Client: A loop phenylalanine stands out at this site on the SmpA / OmlA family protein from Cesiribacter andamanensis, and my binder is a nanobody.

The target sequence is: MSMRLLPILMLLLTGCSAEQDIQAWGRQYRQQQDYQSLKQVVARFPAGADTAYLSRLLGDPINMGFDYHYLVDSTGPDGCPVGAVFHISPEGTIDHWWLDQICE

The starting nanobody is: QVQLVESGGGLVQPGGRLRLSCAASGFTFDIHVMQWYRQSPGTERELVAAIDLKYDRTDYGDSVKGRFTISRDNAKTTVYLEMNSLKPEDTATYYCSARGGNHFYWGRGTQVTVSS

The two are predicted to dock like this:
Amino acid sequence: MSMRLLPILMLLLTGCSAEQDIQAWGRQYRQQQDYQSLKQVVARFPAGADTAYLSRLLGDPINMGFDYHYLVDSTGPDGCPVGAVFHISPEGTIDHWWLDQICE
Amino acid sequence: QVQLVESGGGLVQPGGRLRLSCAASGFTFDIHVMQWYRQSPGTERELVAAIDLKYDRTDYGDSVKGRFTISRDNAKTTVYLEMNSLKPEDTATYYCSARGGNHFYWGRGTQVTVSS
């Protein structure tokens, strides 16, 4: 009878672990603005999230009109800024996001 | 090759008008946003106008709202900046940018000088 409880518990732990991972990386970005933390946030960013969620996760953005940008500190090879771009739908949801080099 | 080419800059008197063009070519993916930026010597780069090609909407920096208009010609993938009631404070190098395919793209810039 104990075997039926394990699947439910594992599903709950998996859900909590995924959310904790992105929160930990977001906290590191807010403190360090490092490439690794931003890369991990972008890779884990949940579909359907809005700008309020994004701002709580990464802090105050650079507002570029229809997208928010978050830069890393300038450790890039040519001194060019690197950052993540989060495109904002009319409803305030993030519908496309990526990490990009701005040197071109 | 992906290119953004600005044109239409020049010298104009205060109160005058100019129309800048940014021709985009070589893109094999959808461009979501195109923007105009400007930078004067000794200042930070400033967002002037943006057009969201996915949702067909525009936005403007506070200093140019009501005087400048961004628009596009979809047949040629060209974006325009109509600049009216120009002031000496509008003197800057104007850059076109585009976002799409997980990259930023920048033009070389065109100079606008507003002077008597």

How do they meet?

Consultant: Every structure and outcome here is computed, with nothing measured. Numbering runs sequentially along each chain, without an antibody scheme. Your phenylalanine is target F66, and the binder's CDR2 loop gathers around it, also reaching target H87, P90 and D95. Binder framework residues Y37 and L47 lie against target M64, while CDR3 meets the strands carrying target D67, H69 and W98.

Client: What does R57E/T58F do in CDR2?

Consultant: It gives a large predicted loss. Binder R57 rests against target F66 and P90 and hydrogen-bonds to the backbone of I88, while binder T58 only grazes F66. The variant has no reliable pose. Glutamate cannot donate that hydrogen bond, which may matter, but the two mutations cannot be judged separately.

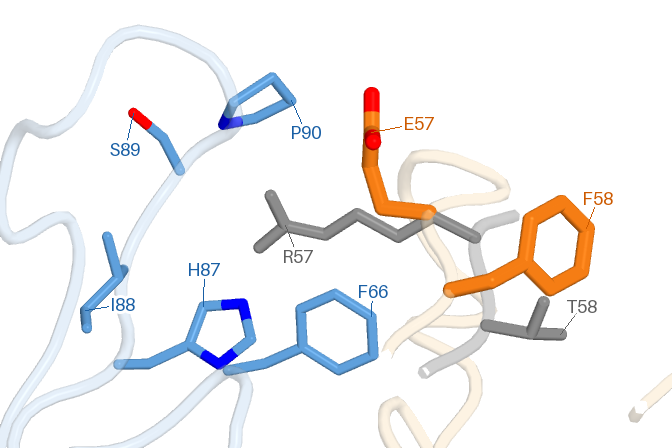
R57E/T58F is shown near target F66, I88 and P90, with old side chains gray, new ones orange and target residues blue. Throughout, dashed lines are the polar contacts of just the one model drawn; some don't hold up in repeat predictions, and the text doesn't count them.

Client: And D52T, in the same loop?

Consultant: The predicted loss is large. Binder D52 lies against target F66 and hydrogen-bonds to H87, and with threonine the nanobody cannot be placed with confidence. The aspartate's charge and shape probably suit that histidine.

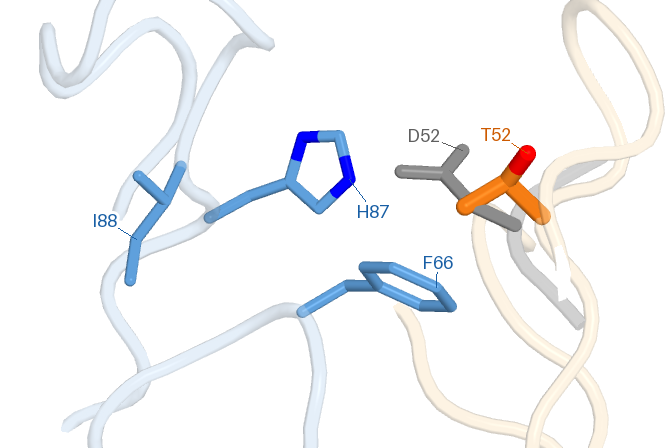
D52T is laid onto the earlier design's pose, beside target F66, H87 and I88.

Client: How does R57Y fare?

Consultant: It brings a large predicted loss, with no dependable pose. Tyrosine could in principle lie against target F66 and P90, but its rigid ring may be unable to reproduce arginine's bond to the I88 backbone.

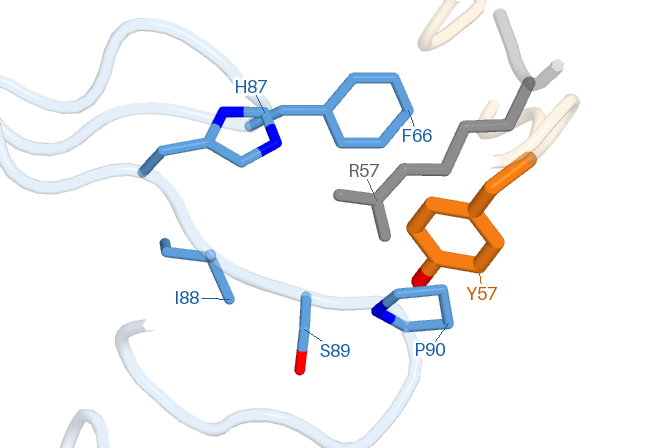
R57Y appears with target F66, I88 and P90.

Client: What about D52E/R99L, spanning CDR2 and CDR3?

Consultant: That pair is a large predicted loss. Binder R99 forms a salt bridge with target D67, hydrogen-bonds to H69 and leans on W98. Leucine cannot make those polar contacts, and glutamate lengthens the side chain facing target H87. Either could be responsible, and the pose is too uncertain to say more.

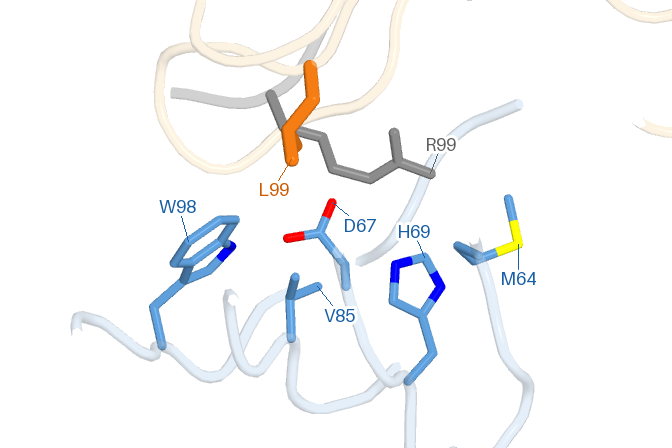
The R99L mutation is shown among target D67, H69 and W98.

Client: R57K keeps the positive charge. What happens?

Consultant: A predicted loss follows, though milder than with tyrosine. No trustworthy pose emerges. Charge alone seems insufficient: arginine's flat guanidinium group may be what lets it both cover target F66 and bond to the I88 backbone.

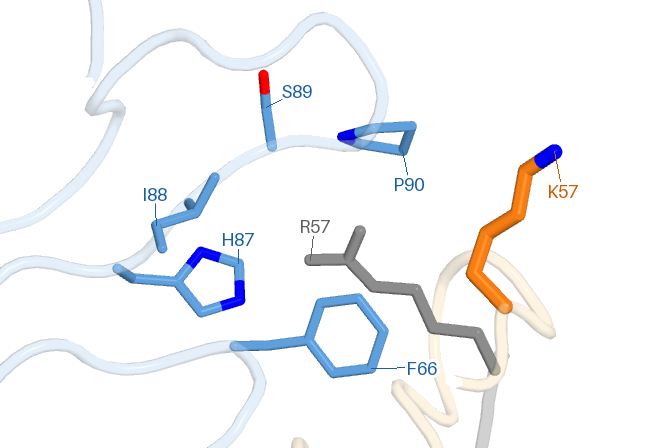
R57K is drawn beside target F66, I88 and P90.

Client: And R99S by itself?

Consultant: This is a predicted gain, and it becomes the running best. Serine trades the salt bridge to target D67 for a hydrogen bond, gives up the bond to H69 and still touches W98. Binder V33 now meets target F66 and D67, while binder F104 gains target M64 and loses V85. A smaller polar residue may let the neighboring surfaces settle closer.

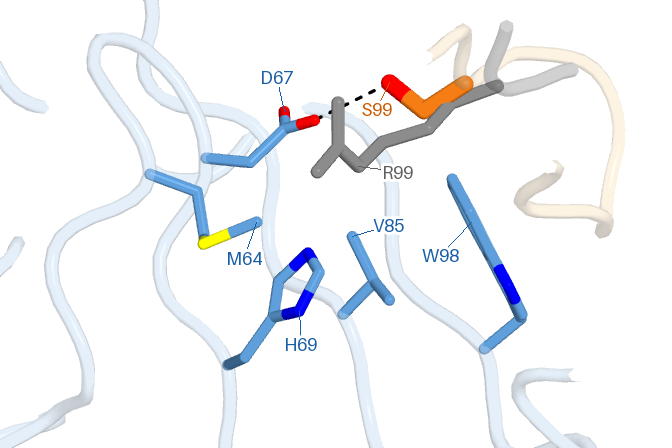
R99S appears with target D67, H69 and W98.

Client: With S99 carried forward, what does R57T do?

Consultant: It causes a large predicted loss and leaves the binding pose unresolved. Threonine is probably too short to span target F66 and P90 and reach the I88 backbone as arginine does.

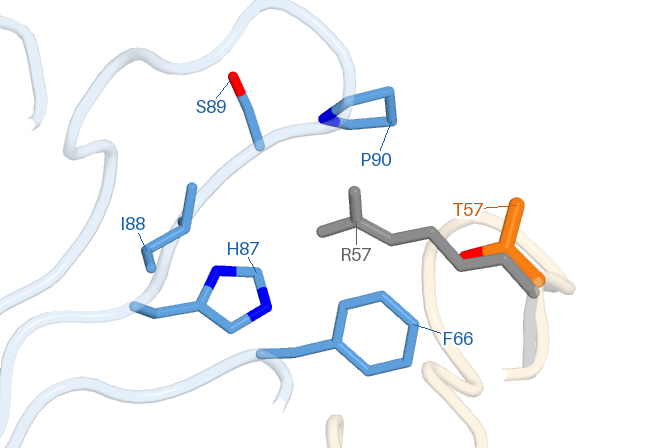
R57T is shown near target F66, I88 and P90.

Client: What about S99V?

Consultant: Valine produces a large predicted loss. It keeps the contact with target W98 but has no hydroxyl to bond to D67. Binder V33 also leaves D67, and binder Q35 loses its hydrogen bond to the target M64 backbone. Small size alone seems insufficient here, since the target's aspartate probably needs a polar partner.

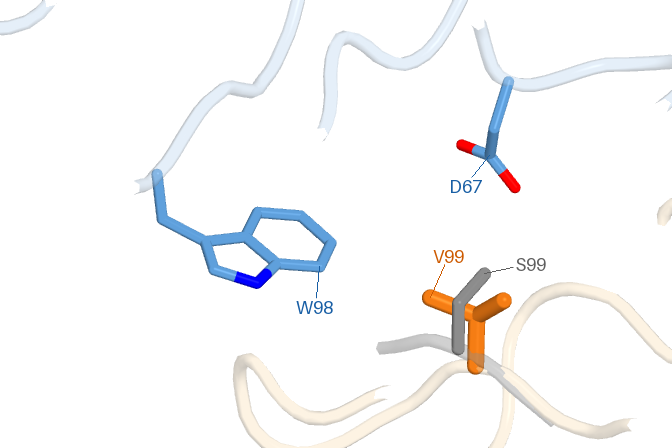
S99V is drawn with target D67 and W98.

Client: How does R57K/N102W compare with the running best?

Consultant: It shows a large predicted loss, without a credible pose. Binder N102, in CDR3, hydrogen-bonds to target H96, lies against W98 and bonds to it through its own backbone. Tryptophan may be too bulky there, but R57K is already unfavorable in the starting design, so the share due to N102W is unclear.

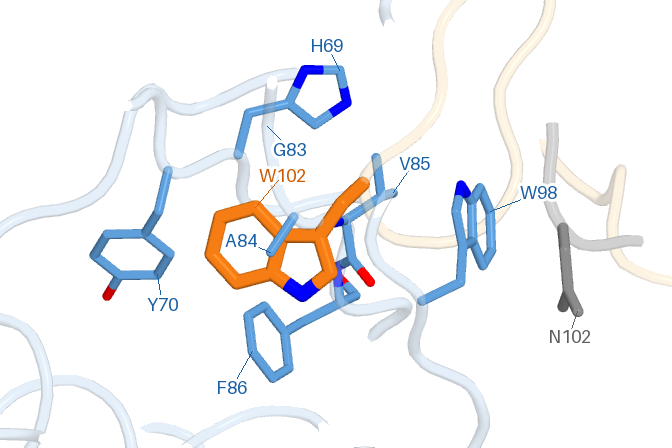
N102W is laid onto the earlier design's pose, near target H69, V85 and W98.

Client: And D59E, in CDR2?

Consultant: The prediction is essentially unchanged, so the running best keeps D59. Both side chains touch target F66, and glutamate also reaches G65. This position seems to have room for a longer acid without profiting from it.

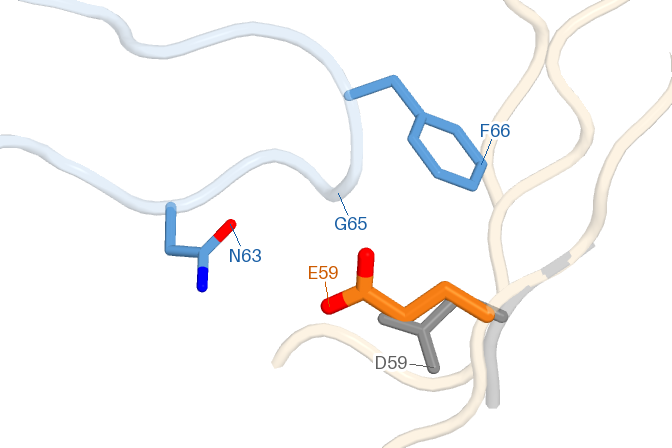
D59E appears beside target N63, G65 and F66.

Client: What comes of Y55K/Y105R, in CDR2 and CDR3?

Consultant: A large predicted loss. Binder Y55 lies across target H87, S89 and P90 and hydrogen-bonds to D95, whereas lysine finds no lasting contact. Binder position 105 only brushes the target, at C103 before and E104 after. Binder R57 gains a bond to the target S89 backbone, but binder V33 loses target D67, and binder S99 and N102 lose interactions with target W98. Removing the Y55 ring is the likelier cause, though it is not isolated.

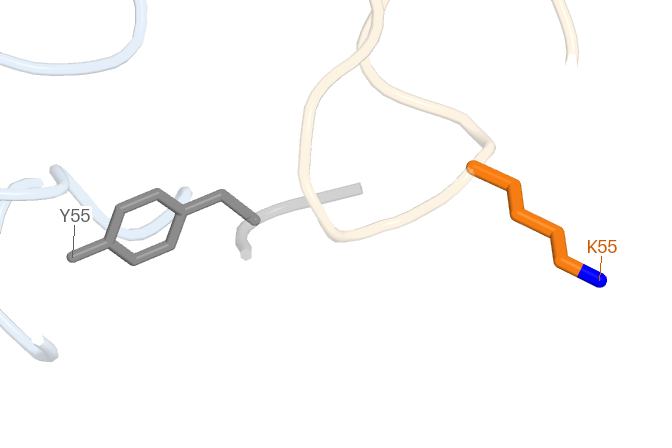
Y55K is shown with the old binder laid onto the new pose and no target residue near enough to draw.

Client: What about F104R, in CDR3?

Consultant: The variant suffers a large predicted loss. Arginine touches target M64, H69 and I102 just as phenylalanine does, so the contacts don't explain it. Perhaps a positive charge sits poorly on this largely nonpolar patch.

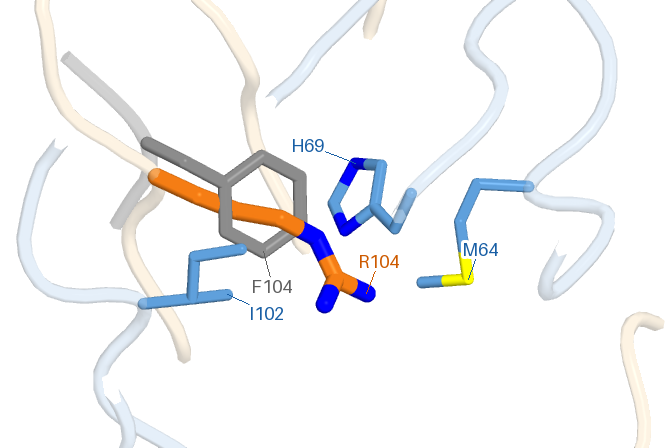
F104R is drawn among target M64, H69 and I102.

Client: And V33Y, in CDR1?

Consultant: Here the predicted loss is large. Binder V33 fits against target F66 and D67, while the tyrosine variant has no convincing placement. The much bigger ring probably crowds that spot.

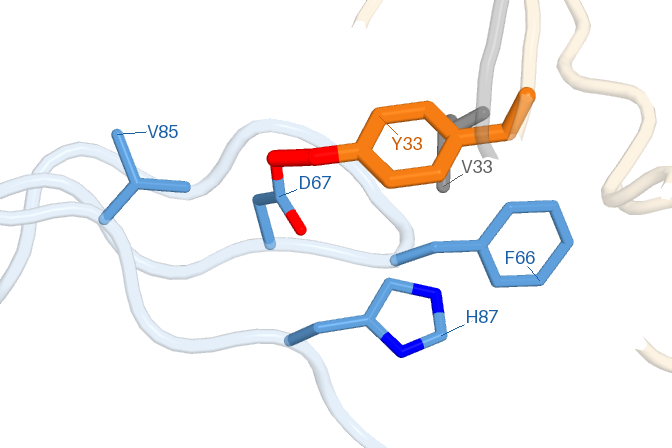
V33Y appears with target F66, D67, V85 and H87.

Client: What does G101N/F104Y do to CDR3?

Consultant: It yields a predicted gain, and both mutations join S99 in the running best. Binder G101 has a backbone hydrogen bond to target H96, which asparagine merely grazes. Binder Y104 keeps target H69 but lets go of M64 and I102. These sparser contacts don't account for the gain, and neither mutation can take the credit alone.

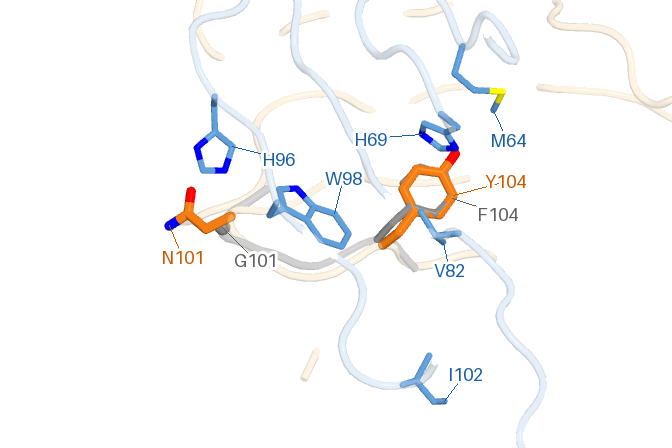
G101N/F104Y is shown with target M64, H69, H96 and I102.

Client: From there, how does N102G fare?

Consultant: It comes out as a predicted loss. In the running best, binder N102 only skims target W98, and glycine skims W98 and D100, so the contacts reveal little. Glycine might make CDR3 too flexible.

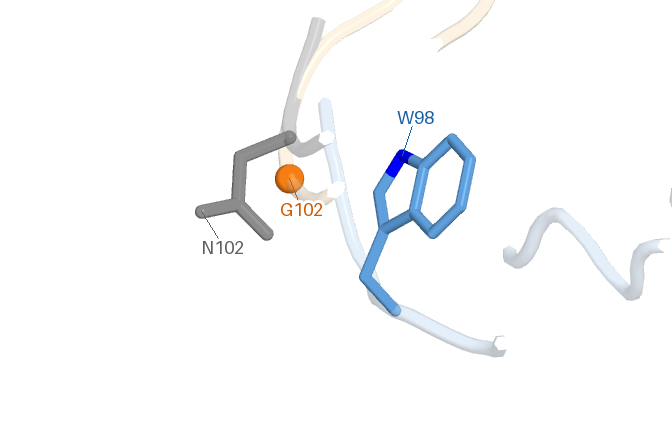
N102G is drawn next to target W98.

Client: What about D52F?

Consultant: Phenylalanine means a large predicted loss and an uncertain pose. It might seem a natural partner for target F66, but it adds bulk and cannot keep aspartate's hydrogen bond to H87. As with threonine, the result suggests a need for a compact acid.

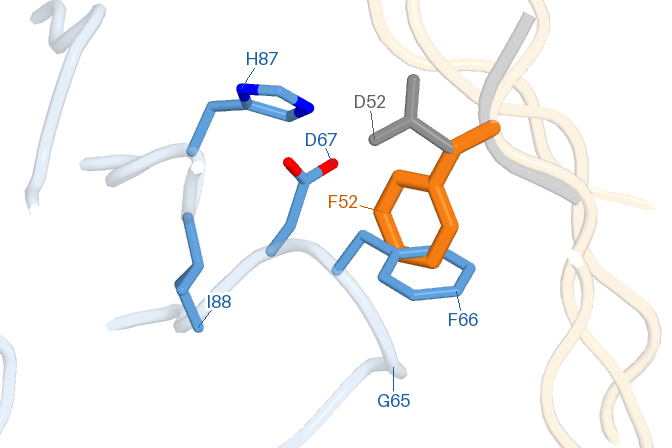
D52F is laid onto the earlier design's pose, near target F66, D67 and H87.

Client: And Y55N/Y104H?

Consultant: Together they give a large predicted loss. Binder N55 retains only a faint touch on target P90, and its neighbors lose their bonds too: binder D52 to target H87, and binder K54 to target D95. Binder H104 stays on target H69 and adds a backbone bond to D100, while binder W106 gains target E104. I infer that Y55 helps seat CDR2, although the histidine may share the blame.

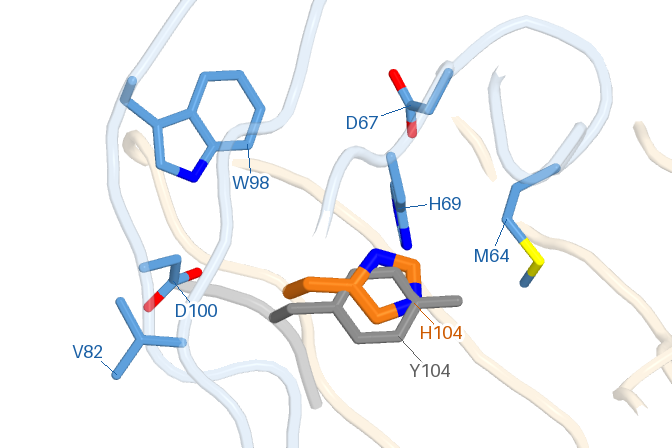
The Y104H mutation appears near target H69, W98 and D100.

Client: How about V33I/Y104F?

Consultant: The result is a large predicted loss. Binder I33 keeps target F66 but exchanges D67 for H87, and binder H32 loses target H96. Binder F104 keeps target H69, regains M64 and I102 and makes a backbone bond to D100, so added contacts are no guarantee of improvement. Isoleucine may crowd the interface, the tyrosine hydroxyl may matter, or both.

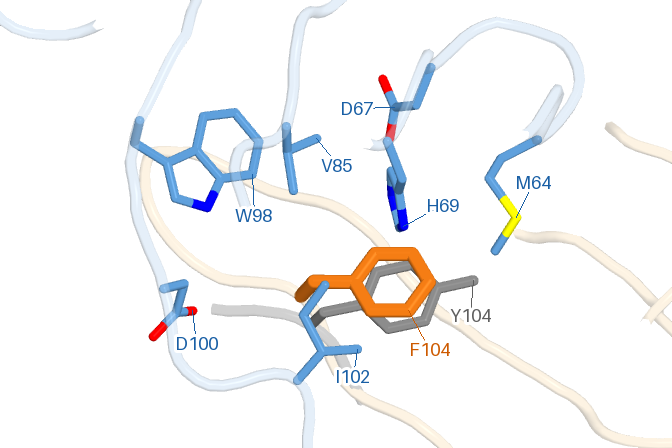
The Y104F mutation is shown with target M64, H69, D100 and I102.

Client: Which design is best overall?

Consultant: It is R99S/G101N/F104Y, a large predicted gain over the start, with an interface modelled at moderate confidence.

Its sequence is: QVQLVESGGGLVQPGGRLRLSCAASGFTFDIHVMQWYRQSPGTERELVAAIDLKYDRTDYGDSVKGRFTISRDNAKTTVYLEMNSLKPEDTATYYCSASGNNHYYWGRGTQVTVSS

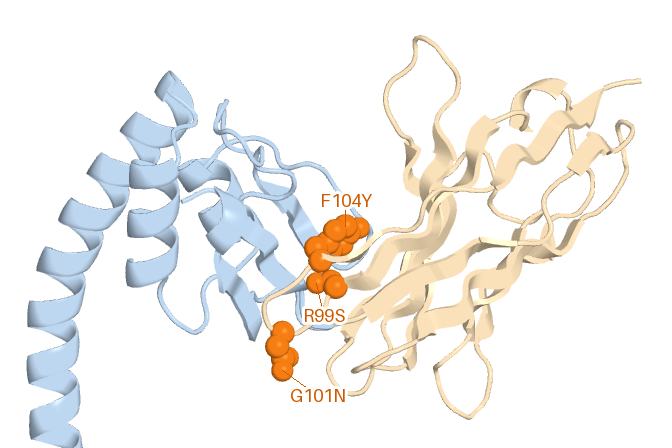
The whole final complex shows the target in pale blue and the binder in pale orange, with the R99S/G101N/F104Y side chains as orange spheres.

Client: So what does this target want from a binder?

Consultant: The predictions favor keeping CDR2 fitted around target F66. That means binder arginine at 57 for the target I88 backbone, aspartate at 52 for target H87, and probably tyrosine at 55 across target H87, S89 and P90, with binder K54 pairing with target D95. Binder position 59 accepts either acid. A compact valine at 33 suits target F66 and D67. Binder Q35, Y37, R45 and L47 surround target M64, though no variant tests them.

In CDR3, the predictions favor a small hydrogen-bonding residue at 99, facing target D67, and an uncharged aromatic ring at 104 against target H69, best as tyrosine together with asparagine at 101. They weigh against replacing binder D52 or R57, and against extra bulk at 33, a nonpolar residue at 99, glycine at 102 and arginine at 104.